Target, the HTH-type transcriptional regulator GltC from Actinomycetes: MDQWTSHLAPQLRALVELSAHDGHMTQAALALDIPQSSMSRRIHALQTALGVPLLIHDGRTVRLTPEARRLAARARDPLAELDRTLAELTGDADPEHGTVRFGFPLTMGSGHIPDLLAAFRHRHPGIRVLLKQAHGTQLGAELMTGHLDLAVVIPAPERLHHTPIGIQQIQVAVPAGHRLAAAAELRLDELAAETFIANPPSYNLRQLTETWCREAGYTPNIAIEVTEFGTIRELISRGLGIALLPHDDRTLPGICEIPLAGRGRHRSIALAWGTTTRAAPTRRLNDFLLQHFSPTAVNSGETRDA

Starting design, a 63-residue minibinder: SSSDKLVRIWEALQLAKVLLAFLDEVAKDDDDDDDGGGRAAARERLRRLIRRLVEAFRREMRQ

A model of the two together, with the target as the first chain:
């Protein structure tokens, strides 16, 4: 067998680790528990074997080329899949130990998701969950690139594996003293004259707001753009506008949430992942979330028969 | 053992395919052919390696 074939996996793992440390050779070598000289030799051997420059030397400083970063990104998921497969074949897989990179939406940063994560940690203390919050487009991209292992996404992604887990109702949030605050429900055409507070245009909720208002015959007057939902609610409570927002069990004083009339005033919630095969700790978290995620608990906040 | 050999061959096949796909991508993007001979040689070595690994896998399966 050719000698460089026995070194393919170590060479690619070295590149992936170096890329994860932004080209910092000493940090990457420490993470792999090898000498820096061994790390350097693996990267140079790979560069020579491929005929593609992977490192740039600028005096005493070493940096990754764009090609090296592309190769590392391309190799990350296949190497993880190989490592998992080899662990299963050799009996080394431990479903109760490992790390899961888990993402969830900005609208779910309080209440149900944090409670579930706390419960999961108690049940599976050997599984480390690394958290990221982002809007749906970013979560989807990070699943595709392997930077996340699992995520809750809104709405369900077209190009990723996913399982539907619930529905997020969208309501009108108005100041408590607003003329519409006492309504049992509101049609979107009743809001045409109102001043809106909304997310930036890249957010799904902003796009839904604009789409639904246009279907009702108007373009909403968006006077304030805000990324943080608690801040949106604070501005509403002070009379600066209204918004279409997901239901929040932790209602601020000075706000009323009113149901929207009509069908489809909700967003689908899905659990999504980027790979066909998932590591055992990721499957543990996936199964836990499927078992314990409740759309009714997210939407109501209390049981009826207390 | 025979099972261990199969696993090593399979691993080498998967990684060789990743590298070949990468070199094919670089060839499509590259207007600079100064080192085209080196990359072409690497691609040919990878193709030969894949063929040898497939044959080794078939031999091991027959045992």
């Amino acid at each position: 067998m050719d000698q460089w074939t026995s070194h393919l996996a170590p060479q690619l793992r070295a590149l992936v680790e170096l890329s994860a440390h932004d080209g910092h050779m000493t940090q990457a070598a420490l993470a792999l528990d090898i000498p820096q000289s061994s790390m350097s030799r693996r990267i140079h051997a790979l560069q020579t074997a491929l005929g593609v420059p992977l490192l740039i030397h600028d005096g005493r400083t070493v940096r990754l080329t764009p090609e090296a970063r592309r190769l590392a990104a391309r190799a990350r998921d296949p190497l993880a899949e190989l490592d998992r497969t080899l662990a299963e074949l050799t009996g080394d897989a431990d479903p109760e130990h490992g790390t899961v990179r888990f993402g969830f939406p900005l609208t779910m940063g309080s209440g149900h998701i944090p409670d579930l994560l706390a419960a999961f940690r108690h049940r599976h203390p050997g599984i480390r969950v690394l958290l990221k919050q982002a809007h749906g487009t970013q979560l989807g991209a990070e699943l595709m690139t392997g930077h996340l292992d699992l995520a809750v996404v809104i709405p369900a992604p077209e190009r990723l594996h996913h399982t539907p887990i619930g529905i997020q109702q969208i309501q009108v949030a108005v100041p408590a003293g607003h003329r519409l605050a006492a309504a049992a429900e509101l049609r979107l055409d009743e809001l045409a004259a109102e001043t809106f507070i909304a997310n930036p245009p890249s957010y799904n909720l902003r796009q839904l707001t604009e789409t639904w208002c246009r279907e009702a015959g108007y373009t909403p007057n968006i006077a304030i753009e805000v990324t943080e939902f608690g801040t949106i609610r604070e501005l509403i409570s002070r009379g600066l506008g209204i918004a279409l927002l997901p239901h929040d069990d932790r209602t601020l004083p000075g706000i009323c949430e009113i149901p929207l009339a009509g069908r489809g005033r909700h967003r689908s919630i899905a659990l999504a992942w980027g790979t066909t095969t998932r590591a055992a700790p990721t499957r543990r978290l996936n199964d836990f979330l499927l078992q314990h995620f409740s759309p009714t608990a997210v939407n109501s906040g209390e049981t009826r028969d207390a | 053992s025979s099972s261990d050999k199969l696993v090593r061959i399979w691993e080498a096949l998967q990684l060789a395919k990743v590298l070949l796909a990468f070199l094919d991508e670089v060839a499509k993007d590259d207007d600079d052919d100064d080192d085209g001979g080196g990359r072409a040689a690497a691609r040919e070595r990878l193709r030969r390696l894949i063929r040898r690994l497939v044959e080794a896998f078939r031999r091991e399966m027959r045992q």

The target site is mostly helical, with leucine-rich patches bordered by charged residues. All structures and binding effects here are computed predictions, not measurements. Substitutions are always in the binder, and each trial is compared with the reference, the best design so far.

## Trial 1

Val7Tyr and Val26Leu alter the first helix of the starting design, which has no reliably modelled placement. Relative to that design, the variant probably binds far better, and it becomes the reference. Tyr7 hydrogen-bonds to the backbone of target Leu82 and rests against Thr85, Leu86 and Leu89, while Leu26 meets target Val52 and Glu67. The larger side chains may anchor opposite ends of the helix.

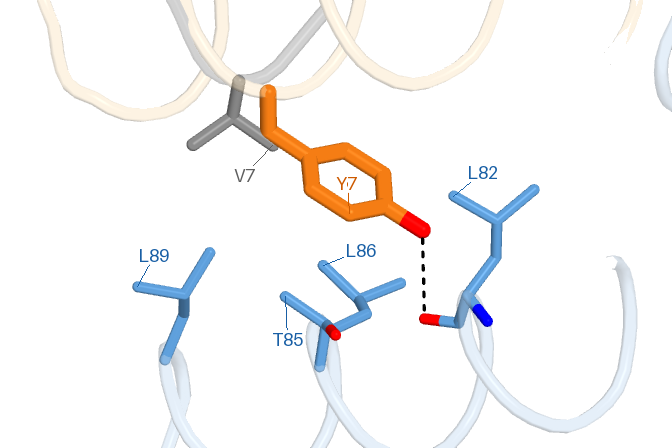
Val7Tyr beside target Leu82, Thr85, Leu86 and Leu89, with the old side chain gray, the new orange and target residues blue. Throughout, dashed lines are the polar contacts of just the one model drawn; the text follows the consensus of the predictions, so the two can differ.

## Trial 2

Glu11Lys replaces a residue that touches target Ala9 and Leu82 and forms a salt bridge with Arg13; Asp29Glu lengthens one paired with target Arg70. With these substitutions, predicted affinity falls. Glu29 keeps its bridge, but Lys11 retains only Leu82. Placing a positive charge near target Arg13 is the likelier cost.

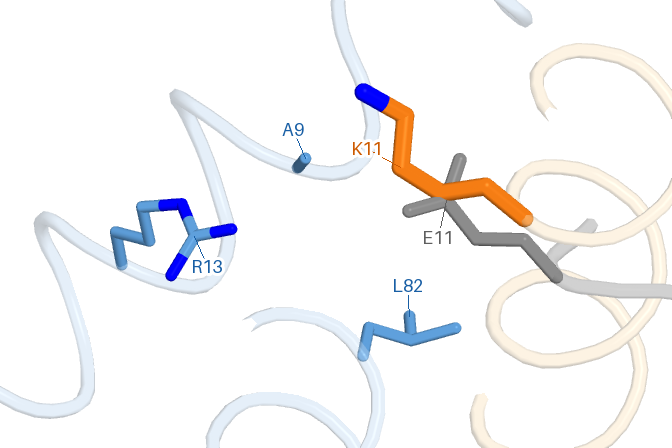
Glu11Lys with target Ala9, Arg13 and Leu82.

## Trial 3

Asp29Glu, at the bridge to target Arg70, now accompanies Arg39His, where the second helix lies against target Gly51 and Val52. Predicted binding stays about level, and the reference stands. The bridge persists, while His39 only grazes target Leu50, Gly51 and Val52, a loosening that seems tolerable here.

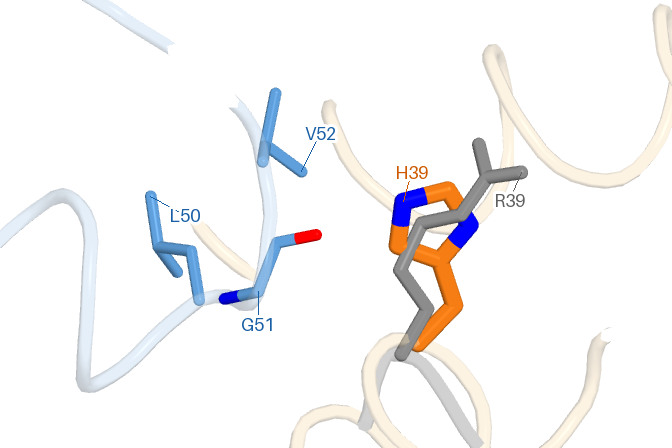
Arg39His with target Leu50, Gly51 and Val52.

## Trial 4

Arg39His, beside target Gly51 and Val52, is paired with Arg45Gln, which replaces a hydrogen-bond donor to the backbone of target Ala49. Compared with the reference, the variant shows a predicted loss of affinity. His39 contacts target Val52, Gln45 skims target Trp4, and binder Leu49 gains contact with Trp4. Shortening both arginines may loosen the second helix.

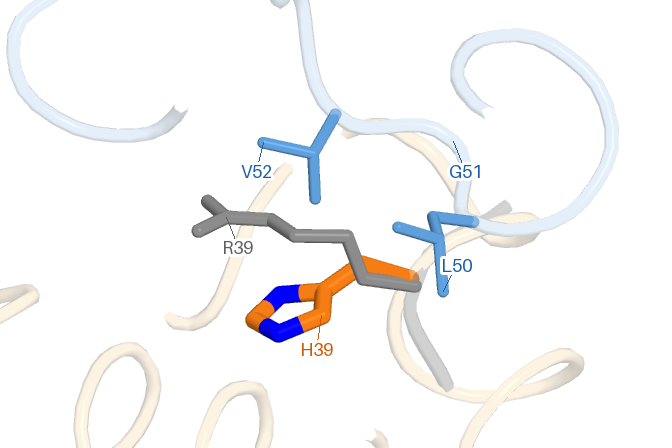
Arg39His near target Leu50, Gly51 and Val52.

## Trial 5

Trp10His changes a residue touching target Leu82, Asp29Glu the partner of target Arg70, and Ala41Arg a position without steady target contact. Once these are made, the modelled interaction is strengthened, and all three enter the reference. His10 only brushes Leu82, Glu29 keeps the bridge, and Arg41 finds no lasting partner. These contacts do not explain the gain.

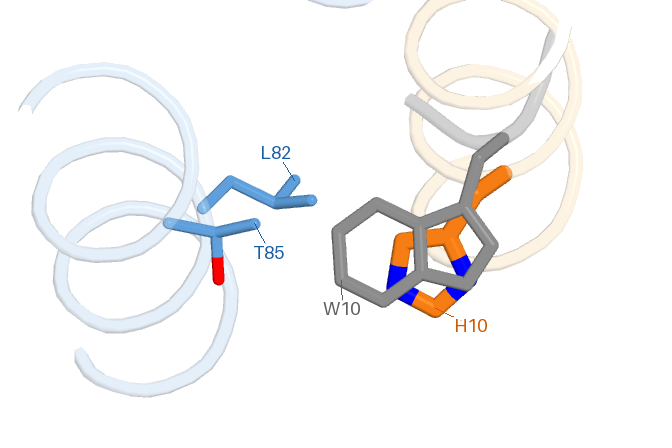
Trp10His with target Leu82 and Thr85.

## Trial 6

Ala16Asn and Ala21Glu replace alanines lightly touching target Leu8 and Arg74, respectively. Here the prediction is that binding is down. Glu21 gains a salt bridge to Arg74, Asn16 grazes target Trp4 and Leu8, and binder Leu49 reaches Trp4. Asparagine, polar and a poor helix former, may cost more than the bridge returns.

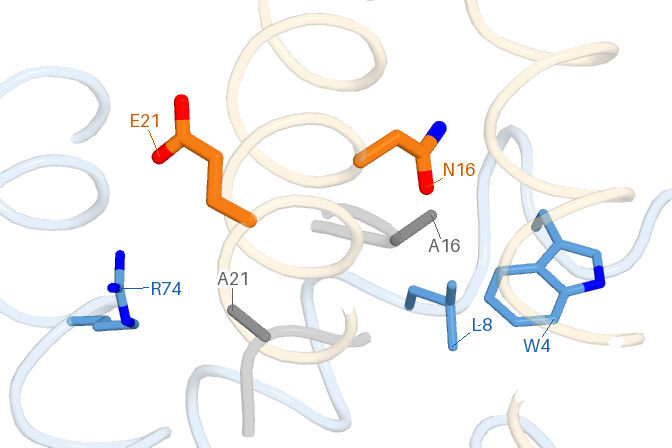
Ala16Asn and Ala21Glu with target Trp4, Leu8 and Arg74.

## Trial 7

Leu23Phe enlarges a residue just reaching target Leu50 and Val52, and Glu25Thr removes a charge bridging target Arg70 and Arg74. Relative to the reference, the variant probably binds far worse. Phe23 sits more fully against its neighbours, but Thr25 offers only a hydrogen bond to Arg74. Binder Leu19 trades target Leu12 for Leu8, binder Phe22 loses target Arg70, and binder Leu26 loses target Val52. Lost charge pairing and a shifted helix may both contribute.

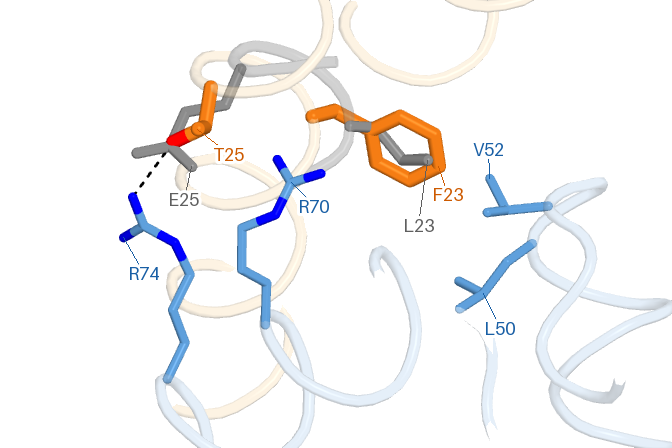
Glu25Thr and Leu23Phe with target Leu50, Val52, Arg70 and Arg74.

## Trial 8

Leu15Tyr alters a residue nestled among target Leu8, Ala9, Leu12, Leu79 and Leu82. It comes with Phe22Tyr, against target Val52, Glu67, Arg70 and Leu71, and Glu29Asp, at the Arg70 bridge. With these, predicted affinity falls sharply. The binder can no longer be placed reliably. Earlier references accommodate Asp29, so suspicion falls on the tyrosines, which add bulk and hydroxyl groups at nonpolar contacts.

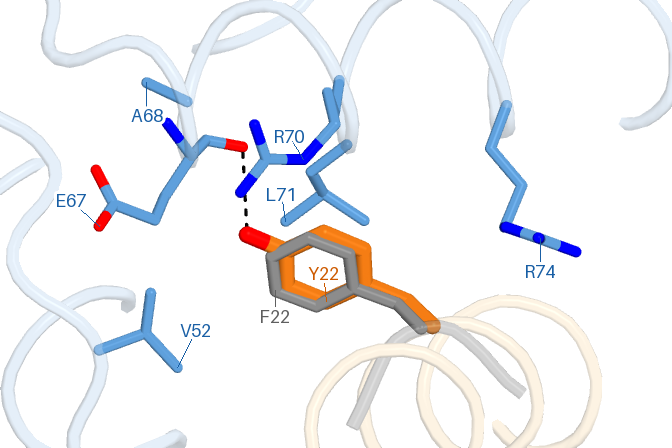
Phe22Tyr with target Val52, Glu67, Arg70, Leu71 and Arg74.

## Trial 9

Ala12Leu enlarges a residue skimming target Thr5 and Leu8, Gln14Val changes one without a steady partner, and Glu25Asp shortens the link to target Arg70 and Arg74. Predicted binding stays roughly put, leaving the reference unchanged. Leu12 settles against Thr5 and Leu8, and Val14 meets target Leu82, but Asp25 bridges only Arg74. Added packing may offset the lost bridge.

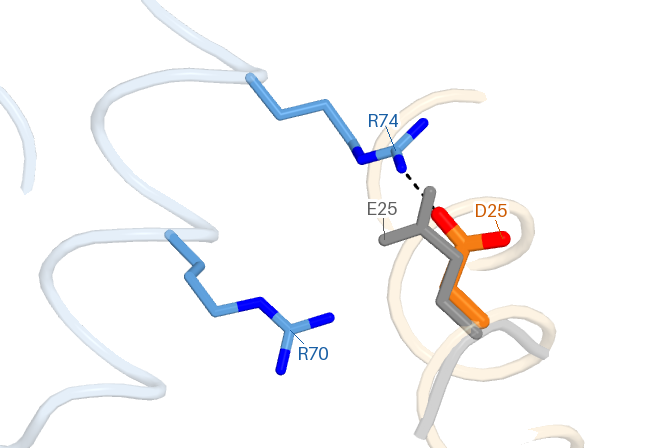
Glu25Asp with target Arg70 and Arg74.

## Trial 10

Leu15Tyr, in the leucine cluster around target Leu12, is combined with Val18Phe, where valine rests on target Arg74, Ala75 and Pro78. Compared with the reference, this binder shows a large predicted loss of affinity. No dependable arrangement emerges. Either ring could be too bulky for the close fit between helices.

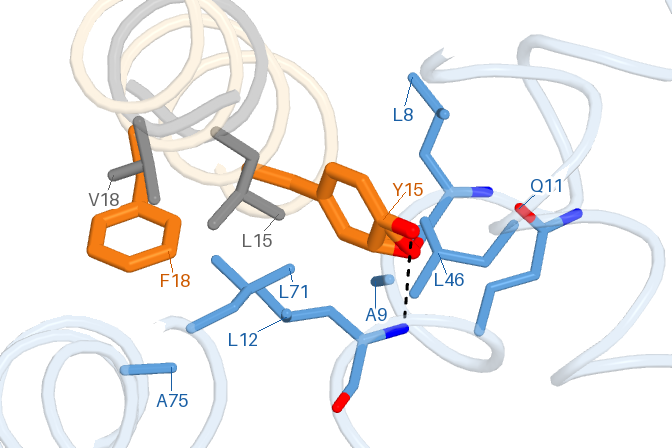
Leu15Tyr and Val18Phe with target Leu8, Ala9, Leu12, Leu71 and Ala75.

## Trial 11

Asp4Met replaces a residue with no steady target contact, and Gly38Ala one grazing target Leu50 and Gly51. Once both are made, the modelled interaction is strengthened, and this design becomes the reference. Met4 lies against target Leu86 and Leu89, plausibly extending the hydrophobic contact beside binder Tyr7. Ala38 adds no contacts but might steady the second helix.

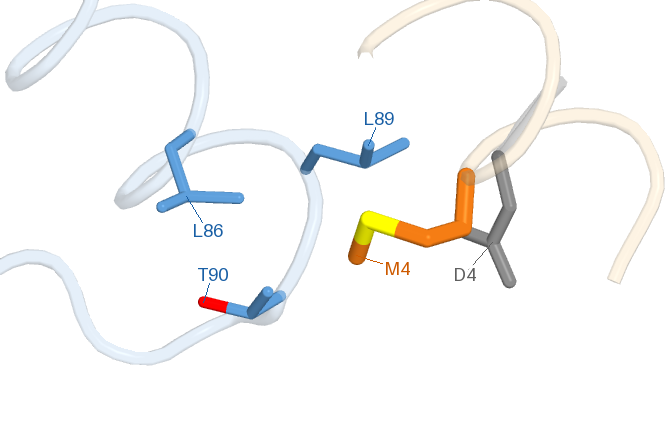
Asp4Met with target Leu86, Leu89 and Thr90.

## Trial 12

Glu11Lys reverses the charge paired with target Arg13, and Ala12Leu enlarges a residue touching target Thr5. The prediction is that binding is far down. The complex has no trustworthy arrangement. Since Leu12 is tolerated in trial 9, the charge reversal is the stronger suspect.

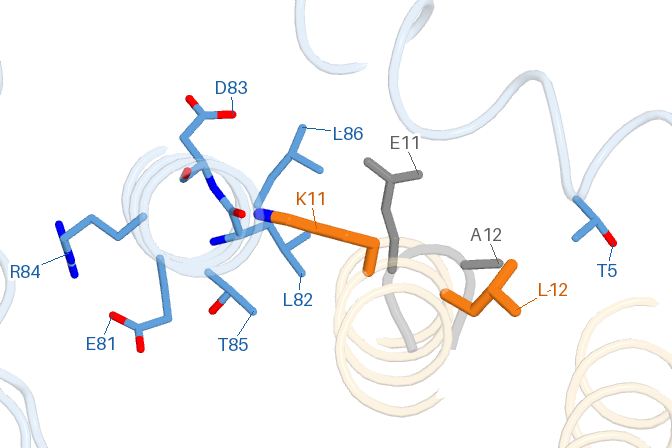
Glu11Lys and Ala12Leu, laid onto the earlier design's pose, with target Thr5, Leu82, Thr85 and Leu86.

## Trial 13

Glu11Lys, again at the bridge to target Arg13, joins Asp30Tyr and Gly36Ser, at loop positions lacking steady target contacts. Relative to the reference, the variant probably binds far worse. Tyr30 touches and hydrogen-bonds to target Glu67, Ser36 remains unengaged, and binder Phe22 loses target Arg70. Lys11 keeps target Ala9 and Leu82 but forfeits the bridge, a likely liability in every variant carrying it.

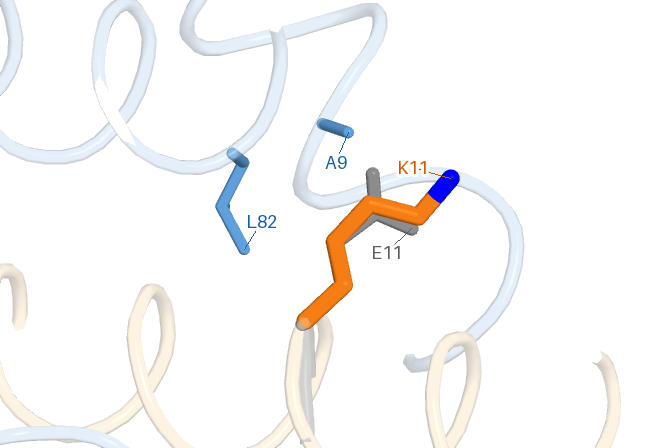
Glu11Lys with target Ala9 and Leu82, the old binder laid onto the new pose.

## Trial 14

Tyr7Gln removes the ring spanning target Leu82, Thr85, Leu86 and Leu89, along with its backbone hydrogen bond; Gln14Met changes a residue now touching Leu82. With this pair, predicted affinity drops steeply. Met14 adds target Pro78, but Gln7 keeps only Leu89. Binder Met4 loses Leu89, and binder Glu11 its bridge to target Arg13, suggesting that the tyrosine holds this end of the helix in place.

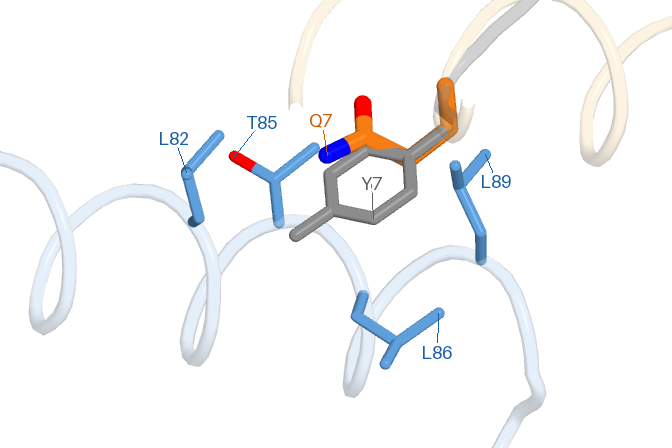
Tyr7Gln with target Leu82, Thr85, Leu86 and Leu89, the old binder laid onto the new pose.

## Trial 15

Ala21Glu changes a residue brushing target Arg74, and Arg45Gln the donor to the backbone of target Ala49. Predicted binding is essentially unchanged, and neither is kept. Glu21 bridges to Arg74, while Gln45 only skims target Met1 and Trp4. The new bridge may compensate for the lost hydrogen bond.

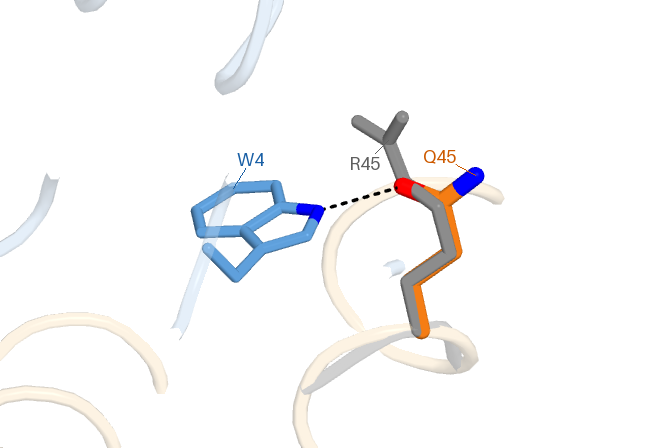
Arg45Gln with target Trp4, the old binder laid onto the new pose.

## Trial 16

Leu15Phe alters the residue in the target's leucine cluster, and Phe22Arg replaces the ring against target Val52, Glu67, Arg70, Leu71 and Arg74. Compared with the reference, the variant shows a large predicted loss of affinity. Its placement becomes uncertain. Phe15 may crowd the cluster, while Arg22 would bring positive charge beside the target's arginines.

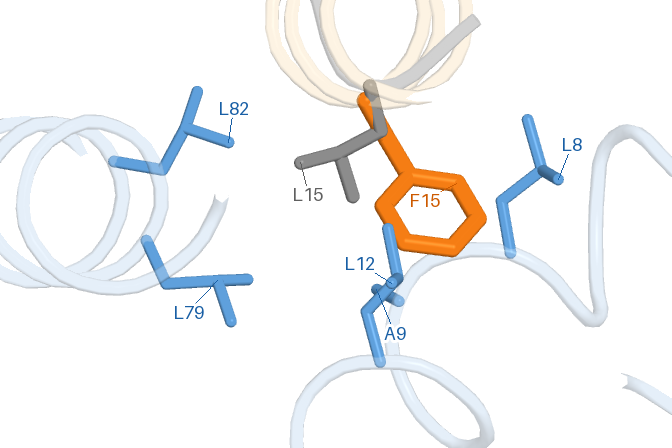
Leu15Phe, laid onto the earlier design's pose, with target Leu8, Ala9, Leu12, Leu79 and Leu82.

## Final design

The best design comes from trial 11 and carries Asp4Met, Val7Tyr, Trp10His, Val26Leu, Asp29Glu, Gly38Ala and Ala41Arg. It has a confidently modelled interface and is predicted to bind far better than the start.

Final sequence: SSSMKLYRIHEALQLAKVLLAFLDELAKEDDDDDDGGARARARERLRRLIRRLVEAFRREMRQ

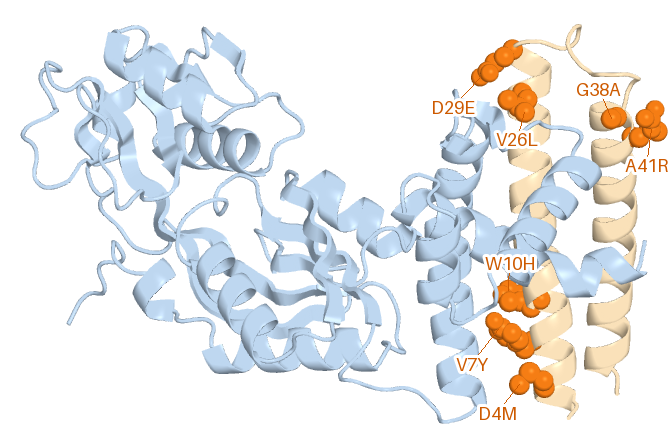
The final complex, with the target pale blue, the binder pale orange and side chains differing from the start as orange spheres.

The predictions favor a long binder helix with a hydrophobic face: Met4 and Tyr7 over target Leu86 and Leu89, Leu15 and Leu19 around target Leu12, compact Val18 against target Ala75, and Phe22 and Leu26 at target Val52. They favor flanking acids, with binder Glu11 facing target Arg13, and binder Glu25 and Glu29 facing target Arg70, which Glu25 links to Arg74. The second helix adds support through binder Arg39, Arg45, Leu46 and Arg52, the last pairing with target Asp2.

The predictions disfavor lysine at binder position 11 and aromatic rings at 15 most consistently. Glutamine at 7, phenylalanine at 18, tyrosine or arginine at 22, and threonine at 25 also appear in much poorer variants. Because substitutions always come in groups, each individual assignment remains an inference.